# Mutations in a minibinder against a bacterial DNA repair methyltransferase

A loop phenylalanine stood out in the leucine-rich binding site of the target, a bacterial methylated-DNA--protein-cysteine methyltransferase. The starting design was a 69-residue helical minibinder.

Target sequence: MNFFTVKVLKIVSKIPVGQVRTYKWVASEAGNPRAARAVGQIMKNNPYPLIIPCHRVVRSNKEIGGYAFGKNYKKLLLELERNVKCLLSRK

Starting binder sequence: QFSEKERREALIAFYIIALRRFIEKNRNSKDAEEKLEKFSKALRKVFKKAMKEDMTPDEMLEELDSYLQ

The two are predicted to dock like this:
Amino acid sequence: MNFFTVKVLKIVSKIPVGQVRTYKWVASEAGNPRAARAVGQIMKNNPYPLIIPCHRVVRSNKEIGGYAFGKNYKKLLLELERNVKCLLSRK
Amino acid sequence: QFSEKERREALIAFYIIALRRFIEKNRNSKDAEEKLEKFSKALRKVFKKAMKEDMTPDEMLEELDSYLQ
């Protein structure tokens, strides 16, 4: 596994529940701002589903993008996680 | 013995059910941040075990409950 892939996986692992980041943002944080497509491929091949929350990485136009288990699961997971975040922002 | 696909589907089914239960149980909780931290730690343990073993969603929920008491 190359250093860029490791950086991407570490960055994505830190995205909090109820938040999302773009493929472009992840690529930039991993040190290669032009590599958004490579980030997409890394997310498609994610060896640690849910431990590394690739469902929290989305397209820059707020489109969900792809997910290894289909867009319906990704959309549902993001909705449920947003509801969890709402519990934290009561006050 | 689970295929890689079956394991991933079981993980996702478990996670969806666990999230719904957490939301319902903590809808009016004053310490939701602390309870989410405990829940997240327990989830991570269940996910790691389920990557090593063939677990159904029900078995994963039982394991989660055992950690949360």

The binder's first helix ran from that residue, target Phe69, across target Leu80 to Val84 and Leu87, and its second helix added nonpolar contacts. All structures and outcomes below were computed, and none was checked by experiment.

Each mutant was made from, and compared with, the best binder up to that point, called the working design. Mutated residues belong to the binder, and their contact partners to the target.

## 1. p.Leu11Phe/p.Phe22Met

In the binder's first helix, Leu11 grazed target Pro49 and Leu50, while Phe22 rested against Val84 and Leu87. Replacing them with phenylalanine and methionine was predicted to weaken binding greatly, and the starting design was kept.

The mutant could not be placed reliably on the target, so its contacts were unknown. Crowding at position 11 or loss of the ring at position 22 could have been responsible.

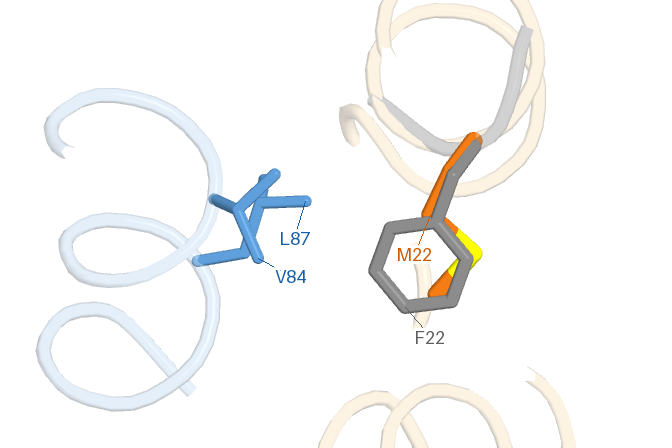
The p.Phe22Met mutation beside target Val84 and Leu87, with the old side chain in gray, the new one in orange and target residues in blue. Only one of the repeated predictions is pictured each time, with dashes for its possible hydrogen bonds; the description keeps to bonds found in a majority of the models.

## 2. p.Arg8Gln/p.Ile16Ala

Binder Arg8 lay against target Pro49 and Phe69 and hydrogen-bonded to the backbone of Asn46. Ile16, two turns along the same helix, met Tyr73, Leu76 and Leu80. With both side chains shortened, the modelled interaction got weaker, and neither mutation was retained.

Gln8 kept the contacts with Pro49 and Phe69 but lacked the hydrogen bond, and Ala16 only brushed Leu76, Leu77 and Leu80. Poorer coverage of these leucines was a plausible cause, although the two mutations could not be separated.

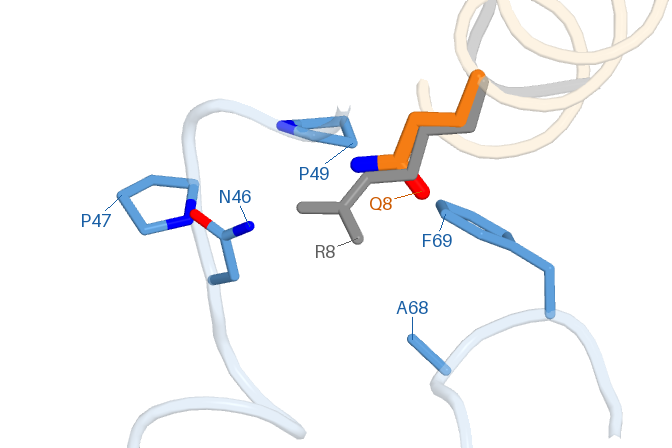
The p.Arg8Gln mutation near target Asn46, Pro49 and Phe69.

## 3. p.Ile23Ala

Ile23, late in the binder's first helix, sat against target Leu80, Asn83 and Val84. Its replacement by alanine was predicted to weaken binding sharply, so isoleucine stayed.

No dependable binding arrangement emerged. A methyl group probably could not fill the space that the branched side chain had occupied against the target helix.

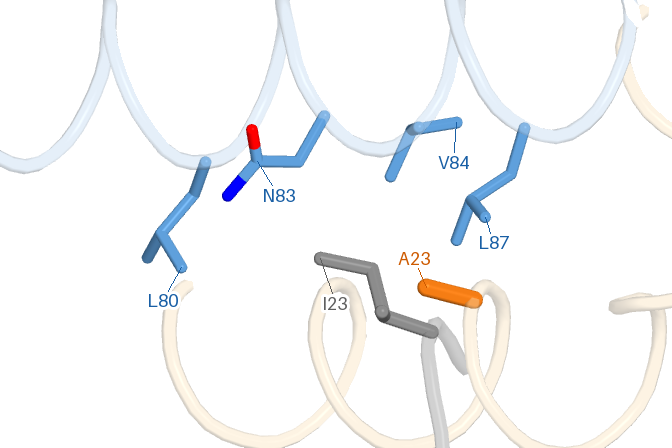
The p.Ile23Ala mutation with target Leu80, Asn83, Val84 and Leu87.

## 4. p.Tyr15Leu

Binder Tyr15, in the middle of the first helix, contacted target Leu50 and Leu77 and formed a hydrogen bond with Glu81. The modelled interaction got much weaker with leucine in its place, and the working design was unchanged.

The mutant's position on the target was uncertain. Leucine is nonpolar but has neither the reach nor the hydroxyl of tyrosine, which suggested that hydrophobicity alone was insufficient here.

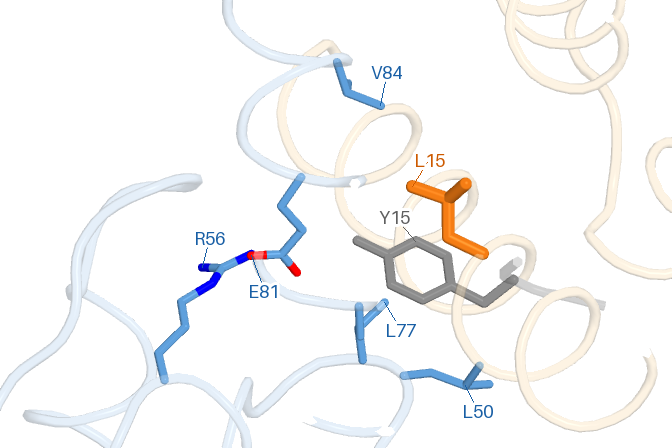
The p.Tyr15Leu mutation among target Leu50, Arg56, Leu77 and Glu81.

## 5. p.Arg8Phe/p.Arg27His/p.Phe47Leu

Binder Arg8 contacted target Pro49, Phe69 and the Asn46 backbone. Arg27, in the loop after the first helix, just reached Leu87, and Phe47, in the second helix, leaned on Leu50 and Ile51. Together the three mutations were predicted to strengthen binding, and this mutant became the working design.

Phe8 lay against Pro49 and Phe69 without the hydrogen bond, His27 lightly touched Leu87 and Arg90, and Leu47 kept both partners of its predecessor. An aromatic ring may have suited the proline and phenylalanine better than a charged chain did, but no single mutation could be credited.

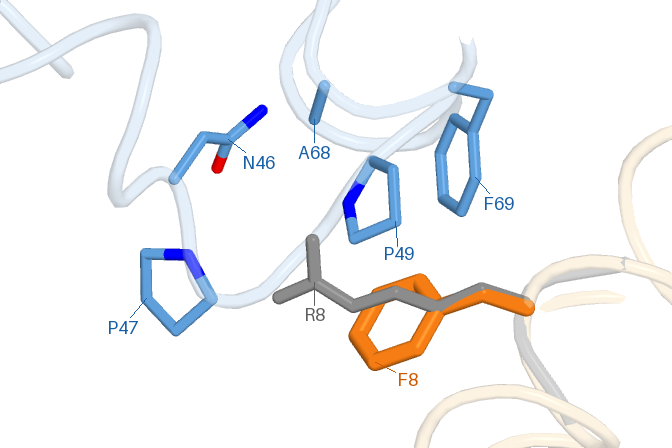
The p.Arg8Phe mutation beside target Asn46, Pro49 and Phe69.

## 6. p.His27Arg

His27 in the binder's loop made only marginal contact with target Leu87 and Arg90. When the original arginine was restored, the modelled interaction got stronger. The reversion was carried forward alongside Phe8 and Leu47.

Arg27 formed a hydrogen bond to target Arg90 through its backbone. Any influence of the side chain was therefore probably indirect, perhaps through the shape of the loop. The result also suggested that the preceding gain had come from position 8, position 47 or both.

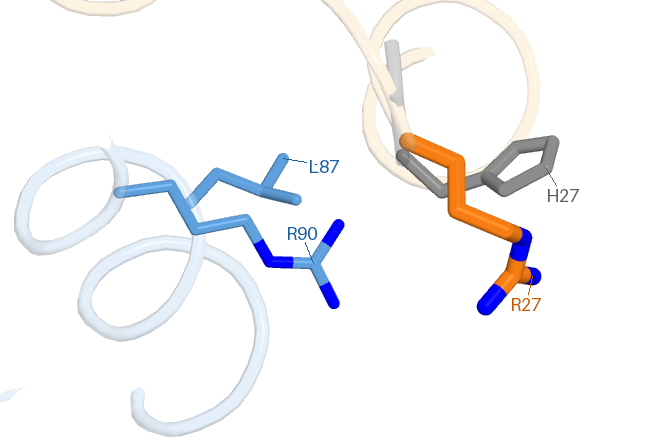
The p.His27Arg mutation near target Leu87 and Arg90.

## 7. p.Phe8Met/p.Phe22Arg

Binder Phe8 covered target Pro49 and Phe69, and Phe22 covered Val84 and Leu87. Exchanging these rings for methionine and arginine was predicted to weaken binding markedly, and both phenylalanines were kept.

Met8 retained its partners, whereas Arg22 met only Val84. Binder Ile23 and Asn26 gained contacts with target Leu87 and Leu88, respectively. However, binder Ala32 left Leu87, binder Leu36 left Val84, and the Arg27 hydrogen bond disappeared. A charge on this nonpolar patch may have driven the rearrangement, though Met8 could also have contributed to the decline.

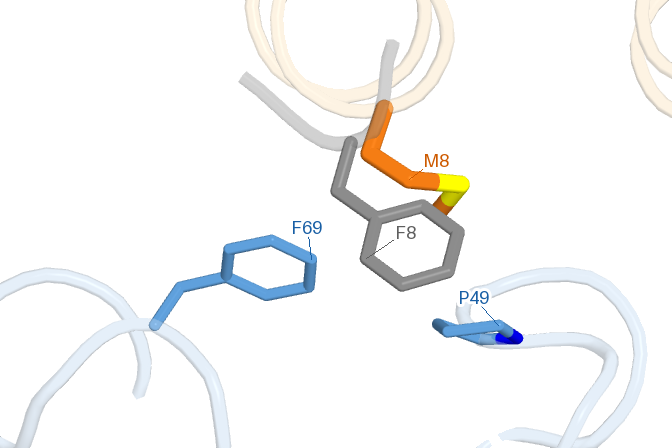
The p.Phe8Met mutation against target Pro49 and Phe69.

## 8. p.Ala32Leu

Ala32, near the start of the binder's second helix, sat against target Leu87. Leucine at this position made the modelled interaction weaker and was not adopted.

Leu32 still contacted Leu87 and gained no other partner. The contacts did not explain the loss, although the space may have been too tight for a larger side chain.

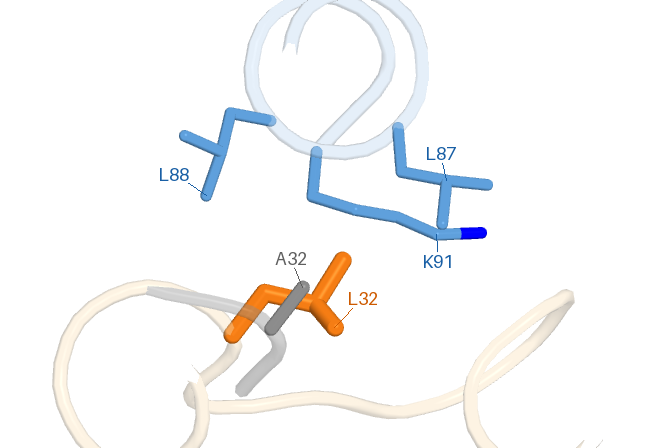
The p.Ala32Leu mutation beside target Leu87, Leu88 and Lys91.

## 9. p.Tyr15Asp

In the working design, binder Tyr15 lay against target Leu50 and Leu77 and hydrogen-bonded to both Arg56 and Glu81. Aspartate was predicted to weaken binding, and tyrosine remained.

Asp15 kept Leu50, lost Leu77 and the hydrogen bonds, and brought a negative charge close to Glu81. Repulsion probably added to the cost. Taken with the leucine mutant, this suggested a need for both a long nonpolar surface and a polar tip.

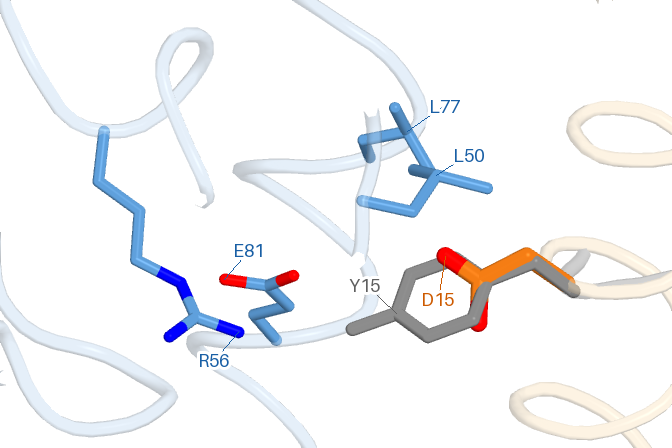
The p.Tyr15Asp mutation with target Leu50, Arg56, Leu77 and Glu81.

## 10. p.Asn28Ser

Asn28, in the binder's loop, made glancing contact with target Arg90. Serine left the modelled interaction essentially unchanged, and the working design kept asparagine.

Ser28 had no persistent contact with the target. The slight touch it replaced had apparently contributed little.

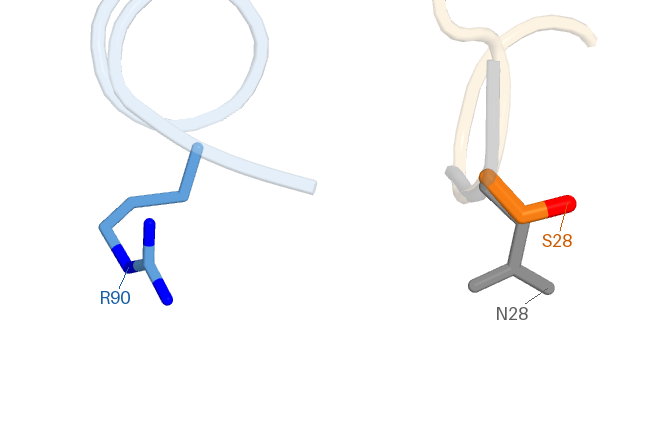
The p.Asn28Ser mutation near target Arg90.

## 11. p.Ala32Tyr

Binder Ala32, whose partner was target Leu87, was next changed to tyrosine. This was predicted to weaken binding severely, and alanine was again retained.

Tyr32 contacted Val84, Leu87 and Leu88 and hydrogen-bonded to the Val84 backbone, but binder Arg27 lost its bond to Arg90. The ring may have wedged the binder's loop out of position. The penalty grew from leucine to tyrosine, consistent with a size limit that extra contacts did not offset.

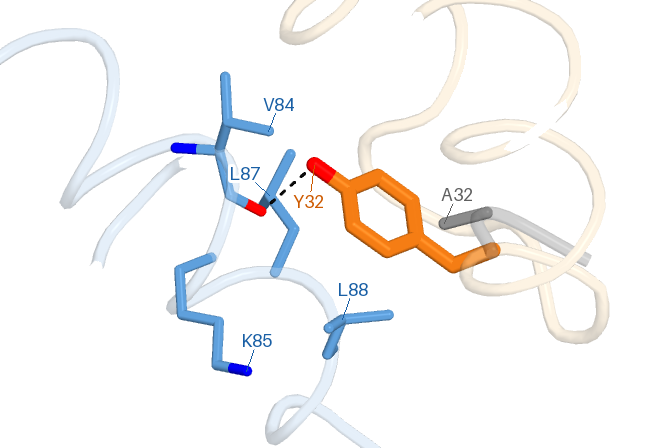
The p.Ala32Tyr mutation against target Val84, Leu87 and Leu88.

## 12. p.Leu11Arg/p.Leu19Ile/p.Leu47Phe

Binder Leu11 skimmed target Leu50, Leu19 rested on Leu80, and Leu47 met Leu50 and Ile51. With all three replaced, the modelled interaction got far weaker, and the mutant was set aside.

Arg11 and Phe47 kept the same partners, and Ile19 added Val84. Binder Lys5 reached target Phe69, and binder Phe8 reached Tyr67 and Ala68. Meanwhile, binder Phe22 lost Val84 and Arg27 lost its bond to Arg90. The binder may have shifted toward the Phe69 end of the site, but the responsible mutation was not identifiable.

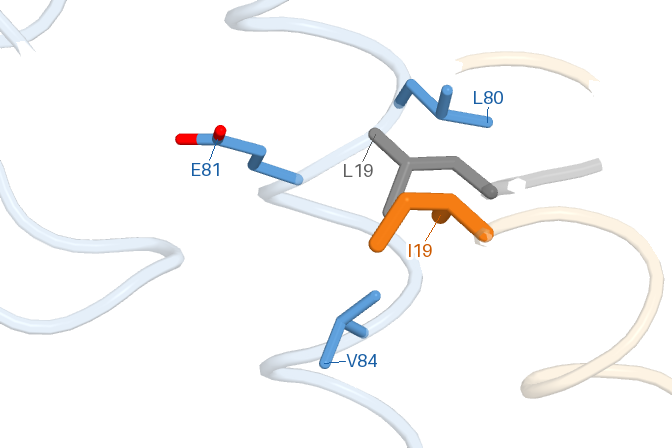
The p.Leu19Ile mutation beside target Leu80, Glu81 and Val84.

## 13. p.Phe8Arg/p.Ile12Leu

Binder Phe8 lay on target Pro49 and Phe69, and Ile12, one turn away, touched Phe69 and Tyr73. A large weakening of binding was predicted for the double mutant, which was discarded.

Arg8 contacted only Phe69 and did not recover its original bond to Asn46. Leu12 kept its partners and added Leu77. The uncovering of Pro49 was a possible cause, as was a poorer fit of leucine against the aromatic residues.

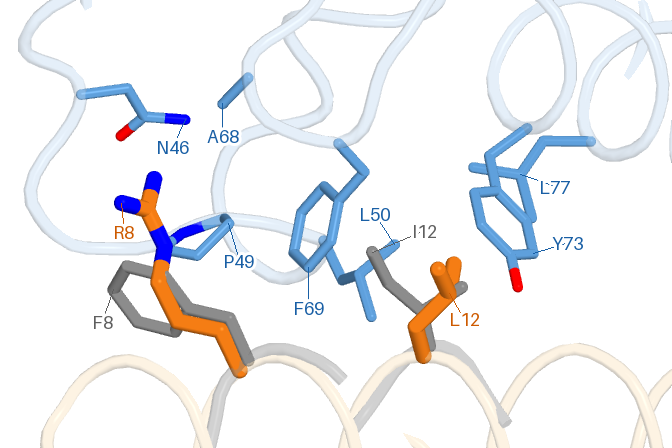
The p.Phe8Arg/p.Ile12Leu mutations with target Pro49, Phe69, Tyr73 and Leu77.

## 14. p.Ile12Val/p.Ile16Met

Binder Ile12 touched target Phe69 and Tyr73, while Ile16 spanned Tyr73, Leu76 and Leu80. Valine and methionine at these positions were predicted to strengthen binding, and both entered the working design.

Val12 contacted only Tyr73, and Met16 lay on Leu76 and Leu80. Although each had a narrower footprint, their neighbours gained: binder Lys5 met target Phe69, Phe8 reached Tyr67, and Tyr15 settled against Glu81. The smaller valine and flexible methionine may have let the helix seat better, but their separate effects were unknown.

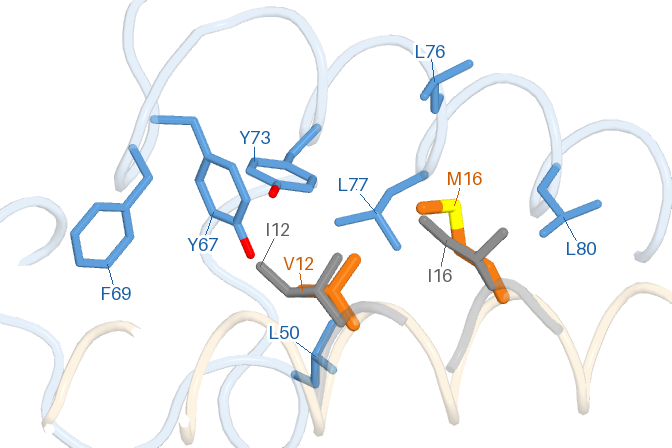
The p.Ile12Val/p.Ile16Met mutations near target Phe69, Tyr73, Leu76 and Leu80.

## 15. p.Gln1His/p.Phe8Arg/p.Leu11Ile

Gln1, at the binder's amino terminus, had no lasting target contact. Phe8 by now nestled among target Pro49, Tyr67, Ala68, Phe69 and Tyr73, and Leu11 grazed Pro49 and Leu50. The modelled interaction got much weaker in the triple mutant, so the working design stood.

No trustworthy placement was obtained. Phe8 had the most contact to lose, making its removal a likely contributor, though the other mutations could not be excluded.

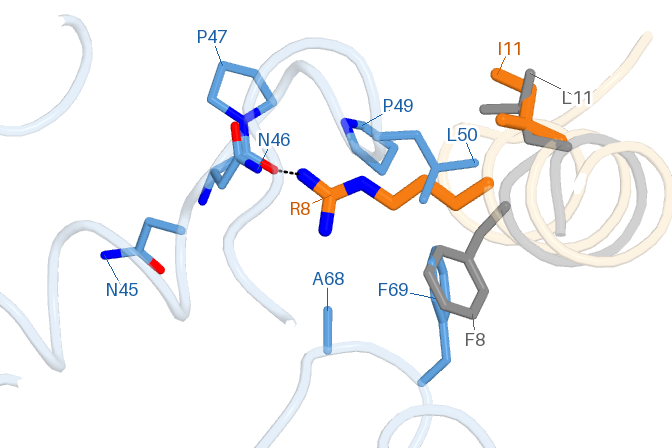
The p.Phe8Arg/p.Leu11Ile mutations beside target Pro49, Leu50, Ala68 and Phe69.

## 16. p.Leu11Ile/p.Asn28Gln/p.Glu33Tyr

Binder Leu11 lightly touched target Pro49 and Leu50, and the backbone of Asn28 now hydrogen-bonded to Arg90. Glu33, in the second helix, just reached Leu88. This combination was predicted to weaken binding substantially and was not carried forward.

Ile11 brushed only Leu50, Gln28 approached Arg90 without the hydrogen bond, and Tyr33 rested on Leu88. Binder Tyr15 also lost its close packing against Glu81. These losses may have outweighed the new contact. Because p.Leu11Ile also appeared in the preceding mutant, it remained a suspect in both.

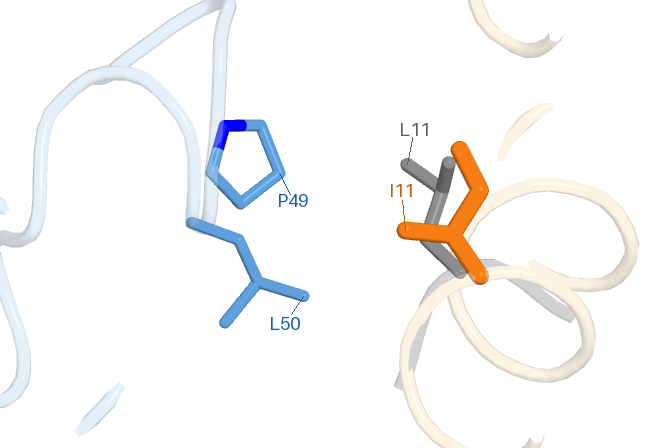
The p.Leu11Ile mutation next to target Pro49 and Leu50.

## 17. p.Phe8Met/p.Leu19Val/p.Arg44Ala

Binder Phe8 occupied the patch around target Phe69, and Leu19 now bridged Leu80 and Val84. Arg44, in the second helix, skimmed Ile51. The modelled interaction got far weaker when all three were made smaller, and none of the mutations was kept.

Met8 held only Pro49 and Phe69, Val19 held only Leu80, and Ala44 had no stable partner. Binder Lys5, Tyr15 and Arg20 also lost packing against target Phe69, Glu81 and Leu80, respectively. The first helix appeared to have loosened along its length.

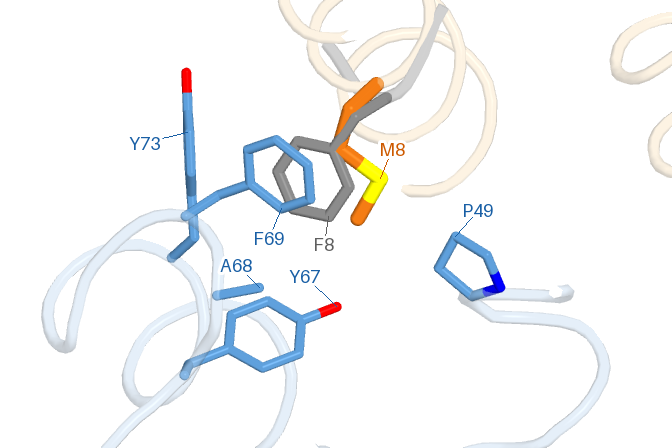
The p.Phe8Met mutation among target Pro49, Tyr67, Ala68, Phe69 and Tyr73.

## The final design and the preferences of the site

Mutant 14 was the best design overall, differing from the start by p.Arg8Phe/p.Ile12Val/p.Ile16Met/p.Phe47Leu. It was predicted to bind much more strongly than the starting design, and its interface was modelled with confidence.

Final binder sequence: QFSEKERFEALVAFYMIALRRFIEKNRNSKDAEEKLEKFSKALRKVLKKAMKEDMTPDEMLEELDSYLQ

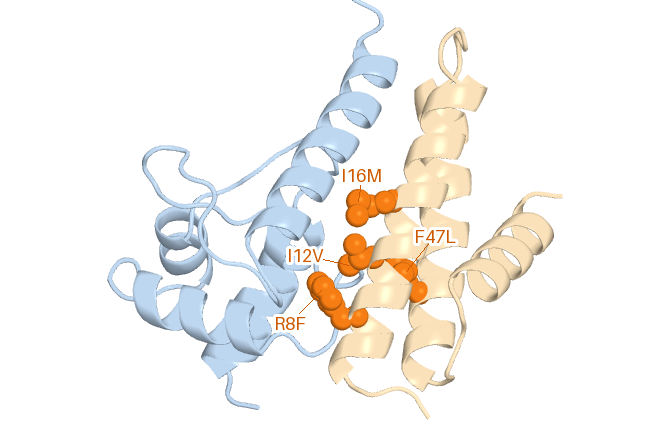
The whole final complex, with the target in pale blue, the binder in pale orange and the side chains that differ from the start as orange spheres.

The predictions favored a largely nonpolar first helix carrying tyrosine at binder position 15, where it covered target Leu50 and Leu77 and hydrogen-bonded to Arg56 and Glu81. They also favored a branched nonpolar residue, Ile23, against target Leu80 and Val84, and a small one, Ala32, facing Leu87. Single mutations supported each of these preferences.

Combined mutations gave less direct support for an aromatic ring at binder position 8, against target Pro49 and Phe69. The same was true of Val12 with Met16 along target Tyr73, Leu76 and Leu80, and of retaining binder Leu11, Leu19 and Phe22. In the second helix, Leu47 covered target Leu50 and Ile51. The binder's loop held target Arg90 through the backbone of Asn28 and Ser29 in the final model, and arginine was favored over histidine at position 27.

The predictions disfavored leucine or an acidic residue at position 15, truncation at position 23 and bulk at position 32, even when that bulk added contacts. More tentatively, they argued against removing the ring at position 8 or placing a charge at position 22.